Biochemist: The target is a CdiI immunity protein domain-containing protein from Cytophagales.

Target sequence: MFNWLFGKKQKQLTKFEYYEKWDFYGLLDDLHIAEEMLKNKNSGYSGEFDSVEQFREALEDEIDWIEYNNKTDLTQIHQWFLPTGVWDDFAGPDGLELGNRISKRTSKWIKGTAEERKRQ

Starting minibinder sequence: SEEEIEQARFYFLGEFDEAIQAHLAGEISDEEYLRRLEDIMEKLARFIEILQKEGNLESADEFIEAYNVVKSFYERAKKKVEAQ

The predicted pose of the binder on its target:
């Protein structure tokens, strides 16, 4: 039935490890989409960044750190995508759903900063 | 069948994770990376078809989402290679 799948032995993962890994790669995809959306923005205001391009560059750098180092502390990303965070300042209504999804997905990777989570 | 679906979940994630990690580490070329992602997508498409024919639409939807993630990584890498 699935013999064509098992021509190569795979390490068995716990269910927790499986869902964490897929959730992580889905998050990376969302982050890349968000970064691409910012390339089409040319205005907005945030106290942290002088321009949308400055935020896009910072986001791109953070994504690279996550991808290259398998970084598991995503506090900076989570904070940027909180409601009323930096993302909300630049992305506008078109980015609302994506930003909420990123904020929700990152909430479980802010270890040691649970007190910084918005709402339990 | 539920055990087989679970084995498929681990198989596809394992292949995807291995391809990504090998590519990031410089252990495989861009072309080999793209080929591995194409293989994963092809196998996912066939597995999804099987689940749909069996009426297991909830599991099929799960693997469709996985397919879309792999495809997004593939298209991004392909675009980067073409822009060299």
């Amino acid at each position: 039935m699935f013999n064509w799948l098992f021509g190569k032995k795979q390490k068995q993962l716990t269910k927790f490890e499986y869902y964490e890994k897929w959730d992580f790669y889905g998050l990376l995809d969302d982050l890349h989409i968000a970064e691409e959306m910012l390339k089409n923005k040319n205005s907005g205001y945030s106290g942290e960044f002088d321009s949308v391009e400055q935020f896009r560059e910072a986001l791109e750098d953070e994504i690279d750190w996550i991808e290259y180092n398998n970084k598991t502390d995503l506090t900076q990303i989570h904070q940027w995508f909180l409601p009323t965070g930096v993302w909300d300042d630049f992305a506008g209504p078109d980015g609302l759903e994506l930003g909420n999804r990123i904020s929700k997905r990152t909430s479980k990777w802010i270890k040691g900063t649970a007190e910084e989570r918005k709402r339990q | 069948s539920e055990e087989e679906i679970e084995q498929a979940r681990f198989y596809f994630l394992g292949e995807f994770d291995e391809a990504i990690q090998a590519h990031l580490a410089g252990e495989i070329s861009d072309e080999e990376y793209l080929r591995r992602l194409e293989d994963i997508m092809e196998k996912l498409a066939r597995f999804i078809e099987i689940l749909q024919k069996e009426g297991n639409l909830e599991s099929a939807d799960e693997f469709i989402e996985a397919y879309n993630v792999v495809k997004s990584f593939y298209e991004r890498a392909k675009k980067k290679v073409e822009a060299q």

Structural biologist: The structures and binding effects here are computed predictions, so experiments might show something different.

Biochemist: Is the binder with Phe12Leu + Val69Leu worth pursuing?

Structural biologist: Yes, it is predicted to bind better and becomes the baseline for comparison. In binder helix 3, Val69 meets only the target's Trp22, while the longer leucine also reaches Tyr25, Gly26 and Asp29. Position 12, in helix 1, goes from grazing target Trp22 to grazing Trp4. The broader packing at 69 may explain the gain, but neither replacement is tested alone.

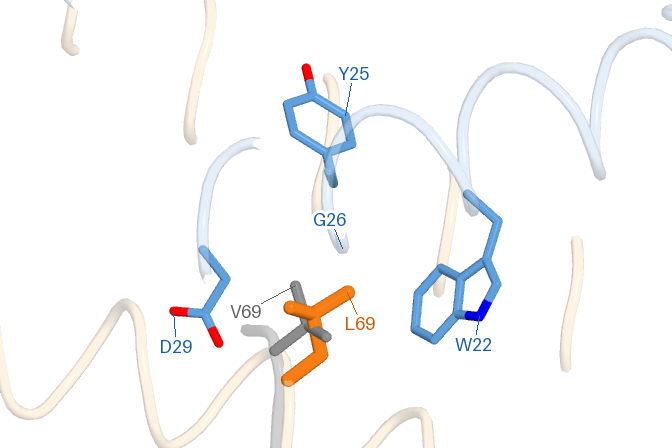
Val69Leu beside target Trp22, Tyr25, Gly26 and Asp29, with the old side chain gray, the new one orange and target residues blue. Only one of the repeated predictions is pictured each time, with dashes for its possible hydrogen bonds; the text follows the consensus of the predictions, so the two can differ.

Biochemist: Is the Leu13Phe candidate a poorer binder than that baseline?

Structural biologist: No, it is modelled as a better one, and is carried forward. Leu13, in binder helix 1, rests against the target's Tyr18 and Trp22. Phenylalanine keeps both and adds target Leu13, Lys21 and Tyr25. A broad, flat ring probably covers this aromatic patch more fully.

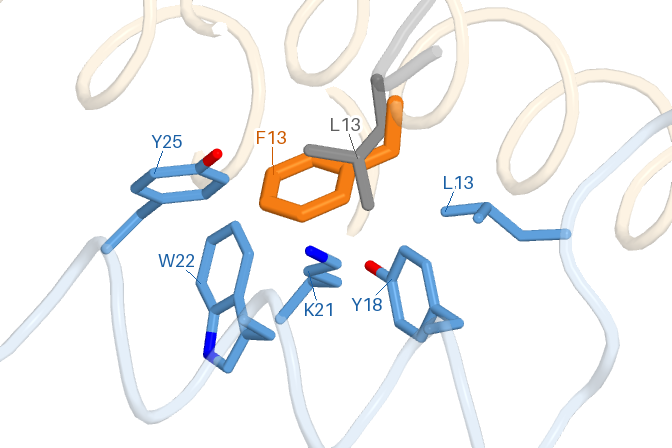
Leu13Phe among target Leu13, Tyr18, Lys21, Trp22 and Tyr25.

Biochemist: Imagine changing the baseline only by Phe73Leu. How would its affinity compare?

Structural biologist: Predicted affinity is far lower, so Phe73 stays. From binder helix 3, its ring lies against the target's Tyr25 and Asp29, whereas leucine reaches only Asp29. Being hydrophobic is apparently not enough without the ring's reach and shape.

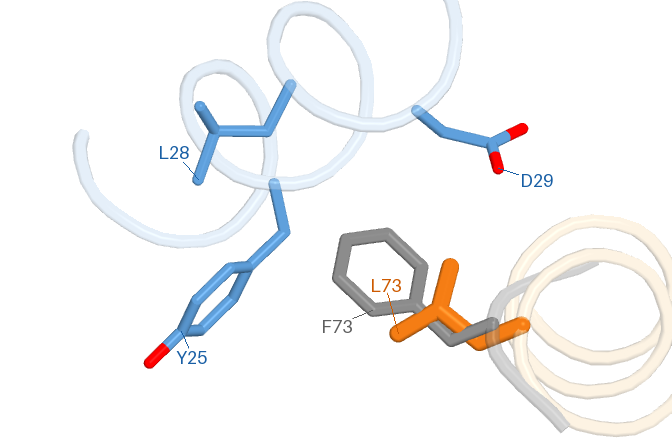
Phe73Leu with target Tyr25, Leu28 and Asp29.

Biochemist: Weaker or stronger with Phe16Met?

Structural biologist: Neither, in the prediction, and the baseline keeps Phe16. This helix 1 residue touches target Tyr25, while methionine finds no lasting partner on the target. That particular contact therefore seems dispensable.

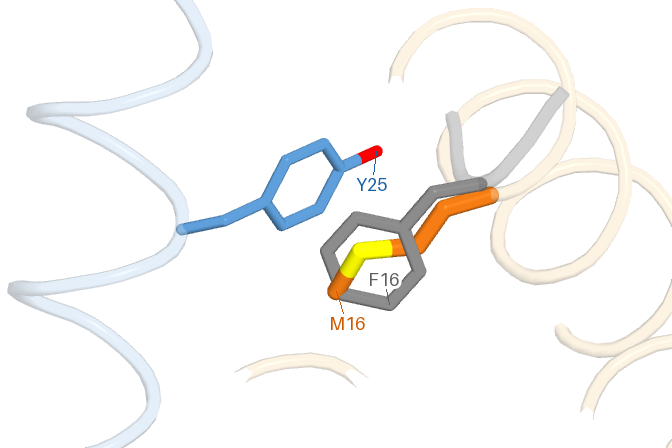
Phe16Met beside target Tyr25.

Biochemist: Is Ile5Trp + Phe13Asp worth pursuing for binding?

Structural biologist: No, it is expected to bind far worse and is set aside. Both sites are in binder helix 1, where Ile5 has no consistent target contact and Phe13 lies among target Tyr18, Trp22 and Tyr25. The candidate cannot be placed reliably, so its contacts are unknown. Putting a small, charged group into an aromatic patch is plausibly costly, though the bulky tryptophan could contribute.

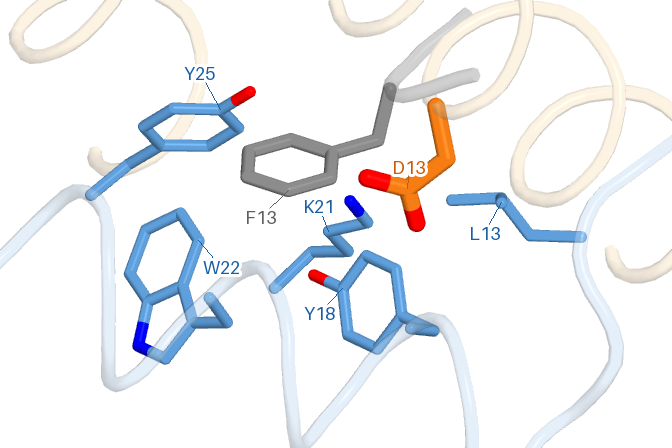
Phe13Asp, overlaid on the baseline's pose, with target Leu13, Tyr18, Lys21, Trp22 and Tyr25.

Biochemist: Does Phe16Arg + Glu18Asp make a poorer binder?

Structural biologist: Yes, far poorer by prediction, so neither is kept. In the baseline's helix 1, Phe16 meets target Tyr25 and Glu18 only brushes target Gln10. No trustworthy bound arrangement emerges for the candidate. Since methionine is tolerated at 16, losing the ring is an unlikely explanation by itself. Arginine's charge, or aspartate's shorter reach and lower helix propensity, might be responsible.

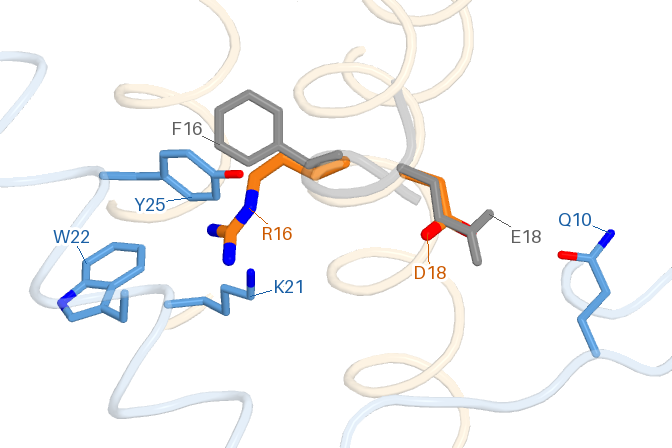
Phe16Arg + Glu18Asp, overlaid on the baseline's pose, with target Gln10, Lys21, Trp22 and Tyr25.

Biochemist: Suppose the only differences are Arg9Phe + Leu69Ile. What happens to affinity?

Structural biologist: Computed affinity falls sharply, and the baseline stands. In binder helix 1, Arg9 lies against target Tyr18 and hydrogen-bonds to it, while phenylalanine meets Trp22 instead. At binder position 69, isoleucine keeps target Tyr25 and gains Gly26, but loses Trp22 and Asp29. Either the missing hydrogen bond or the differently branched side chain could matter.

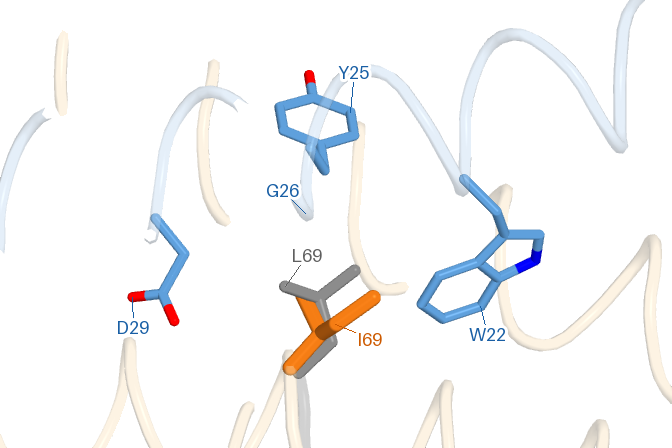
Leu69Ile with target Trp22, Tyr25, Gly26 and Asp29.

Biochemist: Is binding weaker or stronger with Arg46Lys?

Structural biologist: Neither, as modelled, so Arg46 remains. From binder helix 2 it leans on target Trp4, which lysine only skims. The positive charge is preserved, and the reduced contact seems to cost little.

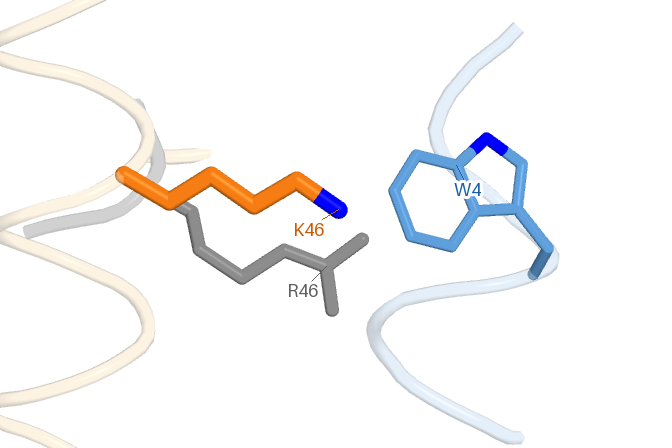
Arg46Lys beside target Trp4.

Biochemist: Is there reason to pursue Gln21Phe + Glu65Asn?

Structural biologist: No, predicted binding is much worse, and the pair is dropped. Gln21, in binder helix 1, hydrogen-bonds to target Tyr25, and Glu65, in helix 3, lies against target Trp22. Neither new residue maintains a target contact. Phenylalanine cannot make that hydrogen bond and asparagine may be too short, but their shares of the loss cannot be separated.

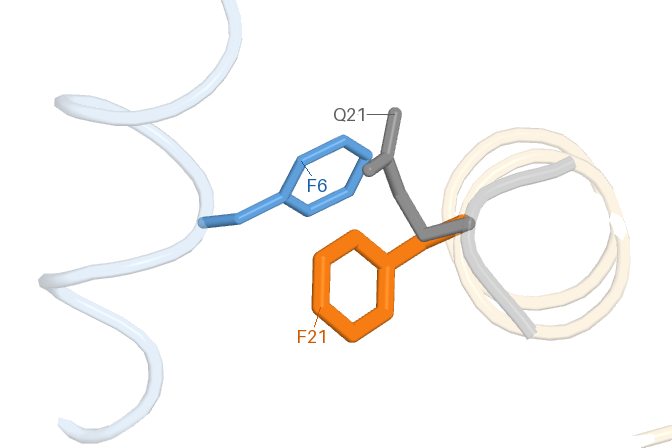
Gln21Phe with target Phe6, the baseline binder overlaid on the candidate's pose.

Biochemist: Is the Tyr11Val candidate a poorer binder than the baseline?

Structural biologist: Yes, it is predicted to be poorer, so Tyr11 stays. This helix 1 ring spans the target's Leu5, Phe6, Gln10 and Gln12. Valine loses Leu5, and the hydrogen bond from binder Arg9 to target Tyr18 also disappears. Despite some new packing elsewhere, the smaller side chain seems a poorer match for this mostly loop region.

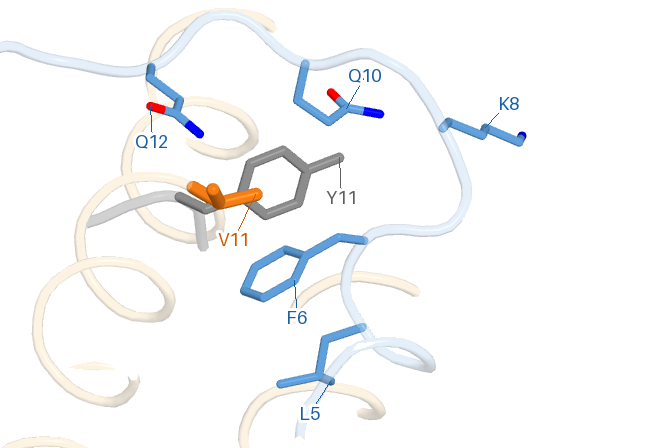
Tyr11Val with target Leu5, Phe6, Lys8, Gln10 and Gln12.

Biochemist: Picture the baseline with just Arg9Tyr. How does its affinity compare?

Structural biologist: It is far lower in the prediction, and Arg9 is retained. Tyrosine gives up both the hydrogen bond and the packing with target Tyr18, and settles on nothing else. This isolates position 9, and suggests that arginine's long, flexible arm and charged tip supply something a ring cannot.

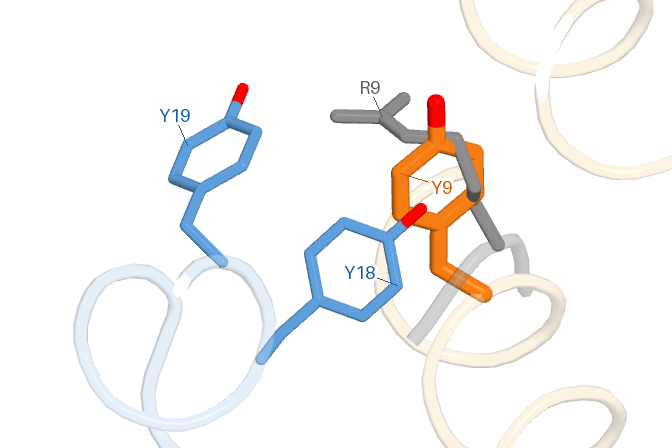
Arg9Tyr beside target Tyr18 and Tyr19.

Biochemist: Weaker or stronger: the binder with Phe47Ala + Ala66Val?

Structural biologist: Stronger, by prediction, and it becomes the baseline. In binder helix 2, Phe47 touches target Phe2, Trp4 and Leu5, while alanine keeps only Phe2. In helix 3, valine turns a glancing contact with target Trp22 into firm packing. Binder Ile5 also gains target Met1, binder Ile50 gains target Trp4, and binder Arg9 adds a hydrogen bond to target Tyr19. Valine may fill a gap while alanine lets the target's N-terminus resettle, but the gain belongs to the pair.

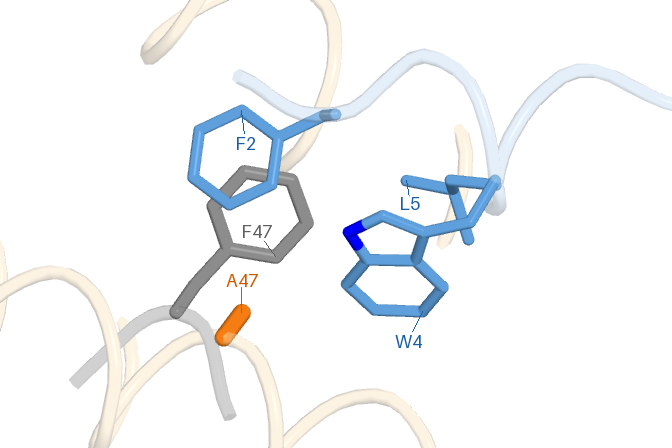
Phe47Ala with target Phe2, Trp4 and Leu5.

Biochemist: Is Phe10Tyr + Arg46Lys worth pursuing?

Structural biologist: Not for binding, which is predicted to be about unchanged, so neither is adopted. Either ring at position 10, in binder helix 1, meets target Lys15 and Tyr18, and the added hydroxyl brings no evident benefit. Lysine at 46 keeps arginine's contact with target Trp4.

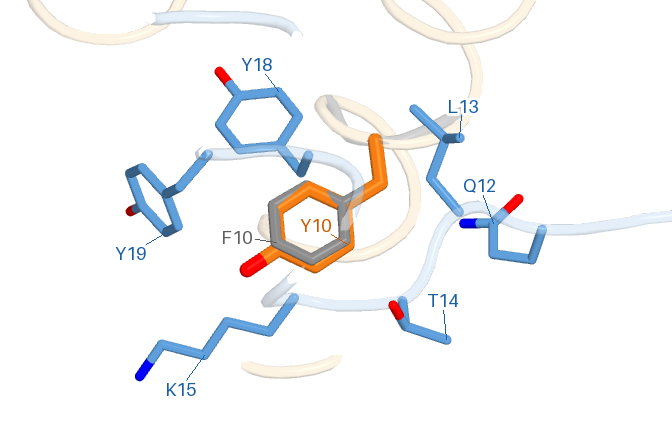
Phe10Tyr with nearby target residues, including Lys15, Tyr18 and Tyr19.

Biochemist: Is Phe13Met + Arg46Lys a poorer binder?

Structural biologist: No, it is modelled as roughly equivalent, and the baseline holds. Methionine keeps the ring's contacts with target Tyr18, Lys21 and Trp22, and trades Tyr25 for the target's Leu13. Binder position 46 still meets target Trp4. Position 13 may therefore need hydrophobic reach more than aromaticity itself.

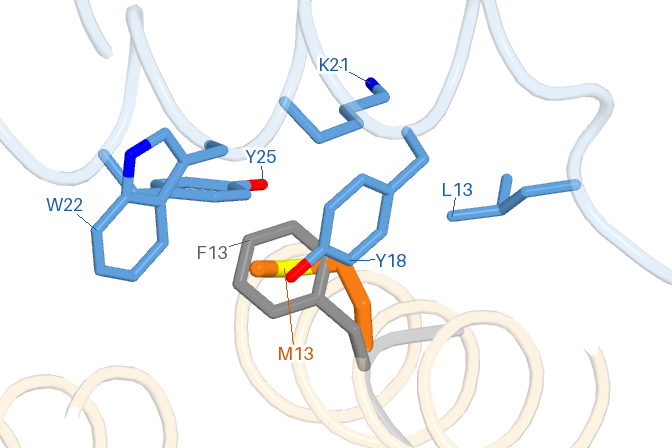
Phe13Met among target Leu13, Tyr18, Lys21, Trp22 and Tyr25.

Biochemist: Imagine a candidate differing only by Arg46Pro + Ala47Val. Where would its affinity lie?

Structural biologist: Expected affinity is comparable, and the pair is not carried forward. Proline still touches target Trp4, and valine extends alanine's contact with target Phe2 to Trp4 and Leu5. However, binder Ile5 loses target Met1 and Phe2, and binder Lys43 loses target Trp4, so the changes may cancel. Proline usually strains a helix, though no net penalty shows here.

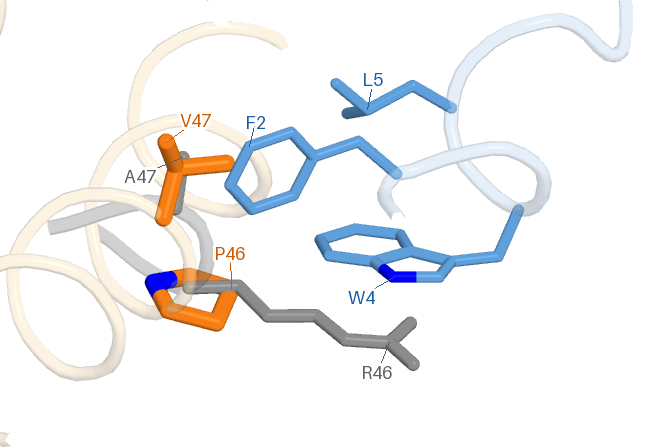
Arg46Pro + Ala47Val with target Phe2, Trp4 and Leu5.

Biochemist: Weaker or stronger with Leu12Val + Arg46Asp?

Structural biologist: Neither, according to the prediction, so the baseline is unchanged. Binder position 12 switches from target Leu5 to Trp4, and aspartate at 46 keeps the Trp4 contact while adding a hydrogen bond to it. Other binder residues also gain contacts with that tryptophan, but some with target Met1, Phe2 and Phe6 are lost. A positive charge at 46 appears unnecessary.

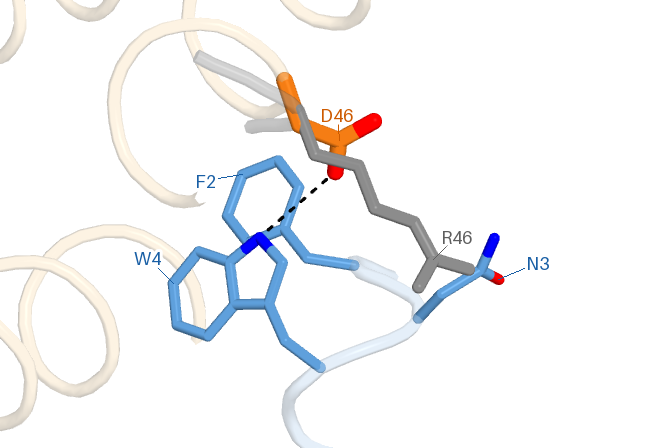
Arg46Asp with target Phe2, Asn3 and Trp4.

Biochemist: Which design ranks best overall?

Structural biologist: The one carrying Phe12Leu + Leu13Phe + Phe47Ala + Ala66Val + Val69Leu. It is predicted to bind far better than the start, with a confidently modelled interface.

Final sequence: SEEEIEQARFYLFGEFDEAIQAHLAGEISDEEYLRRLEDIMEKLARAIEILQKEGNLESADEFIEVYNLVKSFYERAKKKVEAQ

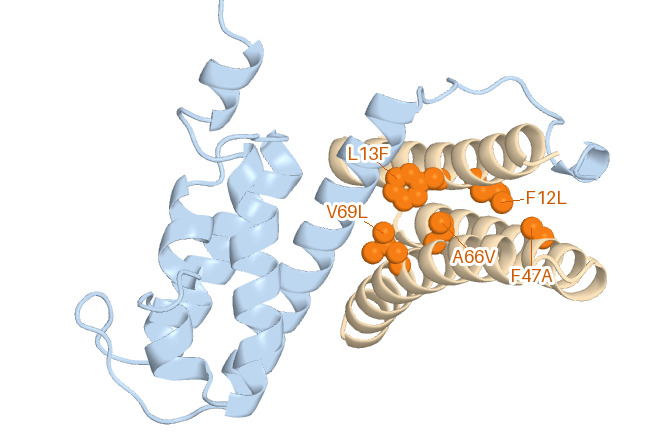
The final complex, with the target pale blue, the binder pale orange and side chains that differ from the start as orange spheres.

Biochemist: What does this target want from a binder?

Structural biologist: The predictions favor broad hydrophobic coverage of the target's Tyr18, Trp22 and Tyr25 by binder helices 1 and 3. Phenylalanine outperforms leucine at both 13 and 73, although methionine seems serviceable at 13. Binder Leu69 and Val66 add packing on that face, each supported only as part of a pair. Single replacements also favor the binder's Arg9, which hydrogen-bonds to target Tyr18 and Tyr19, and its large Tyr11 against target Leu5, Phe6 and Gln10.

Polar contacts surround this core. Binder Asp17 and Gln21 hydrogen-bond to target Tyr25, and binder Asp17, Arg76 and Lys79 form salt bridges with target Lys21, Asp29 and Glu36, respectively, though none is tested alone. Helix 2 looks more forgiving, since position 46 accepts varied chemistry and 47 need not be large.

The predictions argue against shrinking binder Tyr11 or Phe73, or putting a ring at 9. With less certainty, because the replacements come in pairs, they also disfavor introducing charge at 13 or 16 and giving up the contacts made by binder Gln21 and Glu65.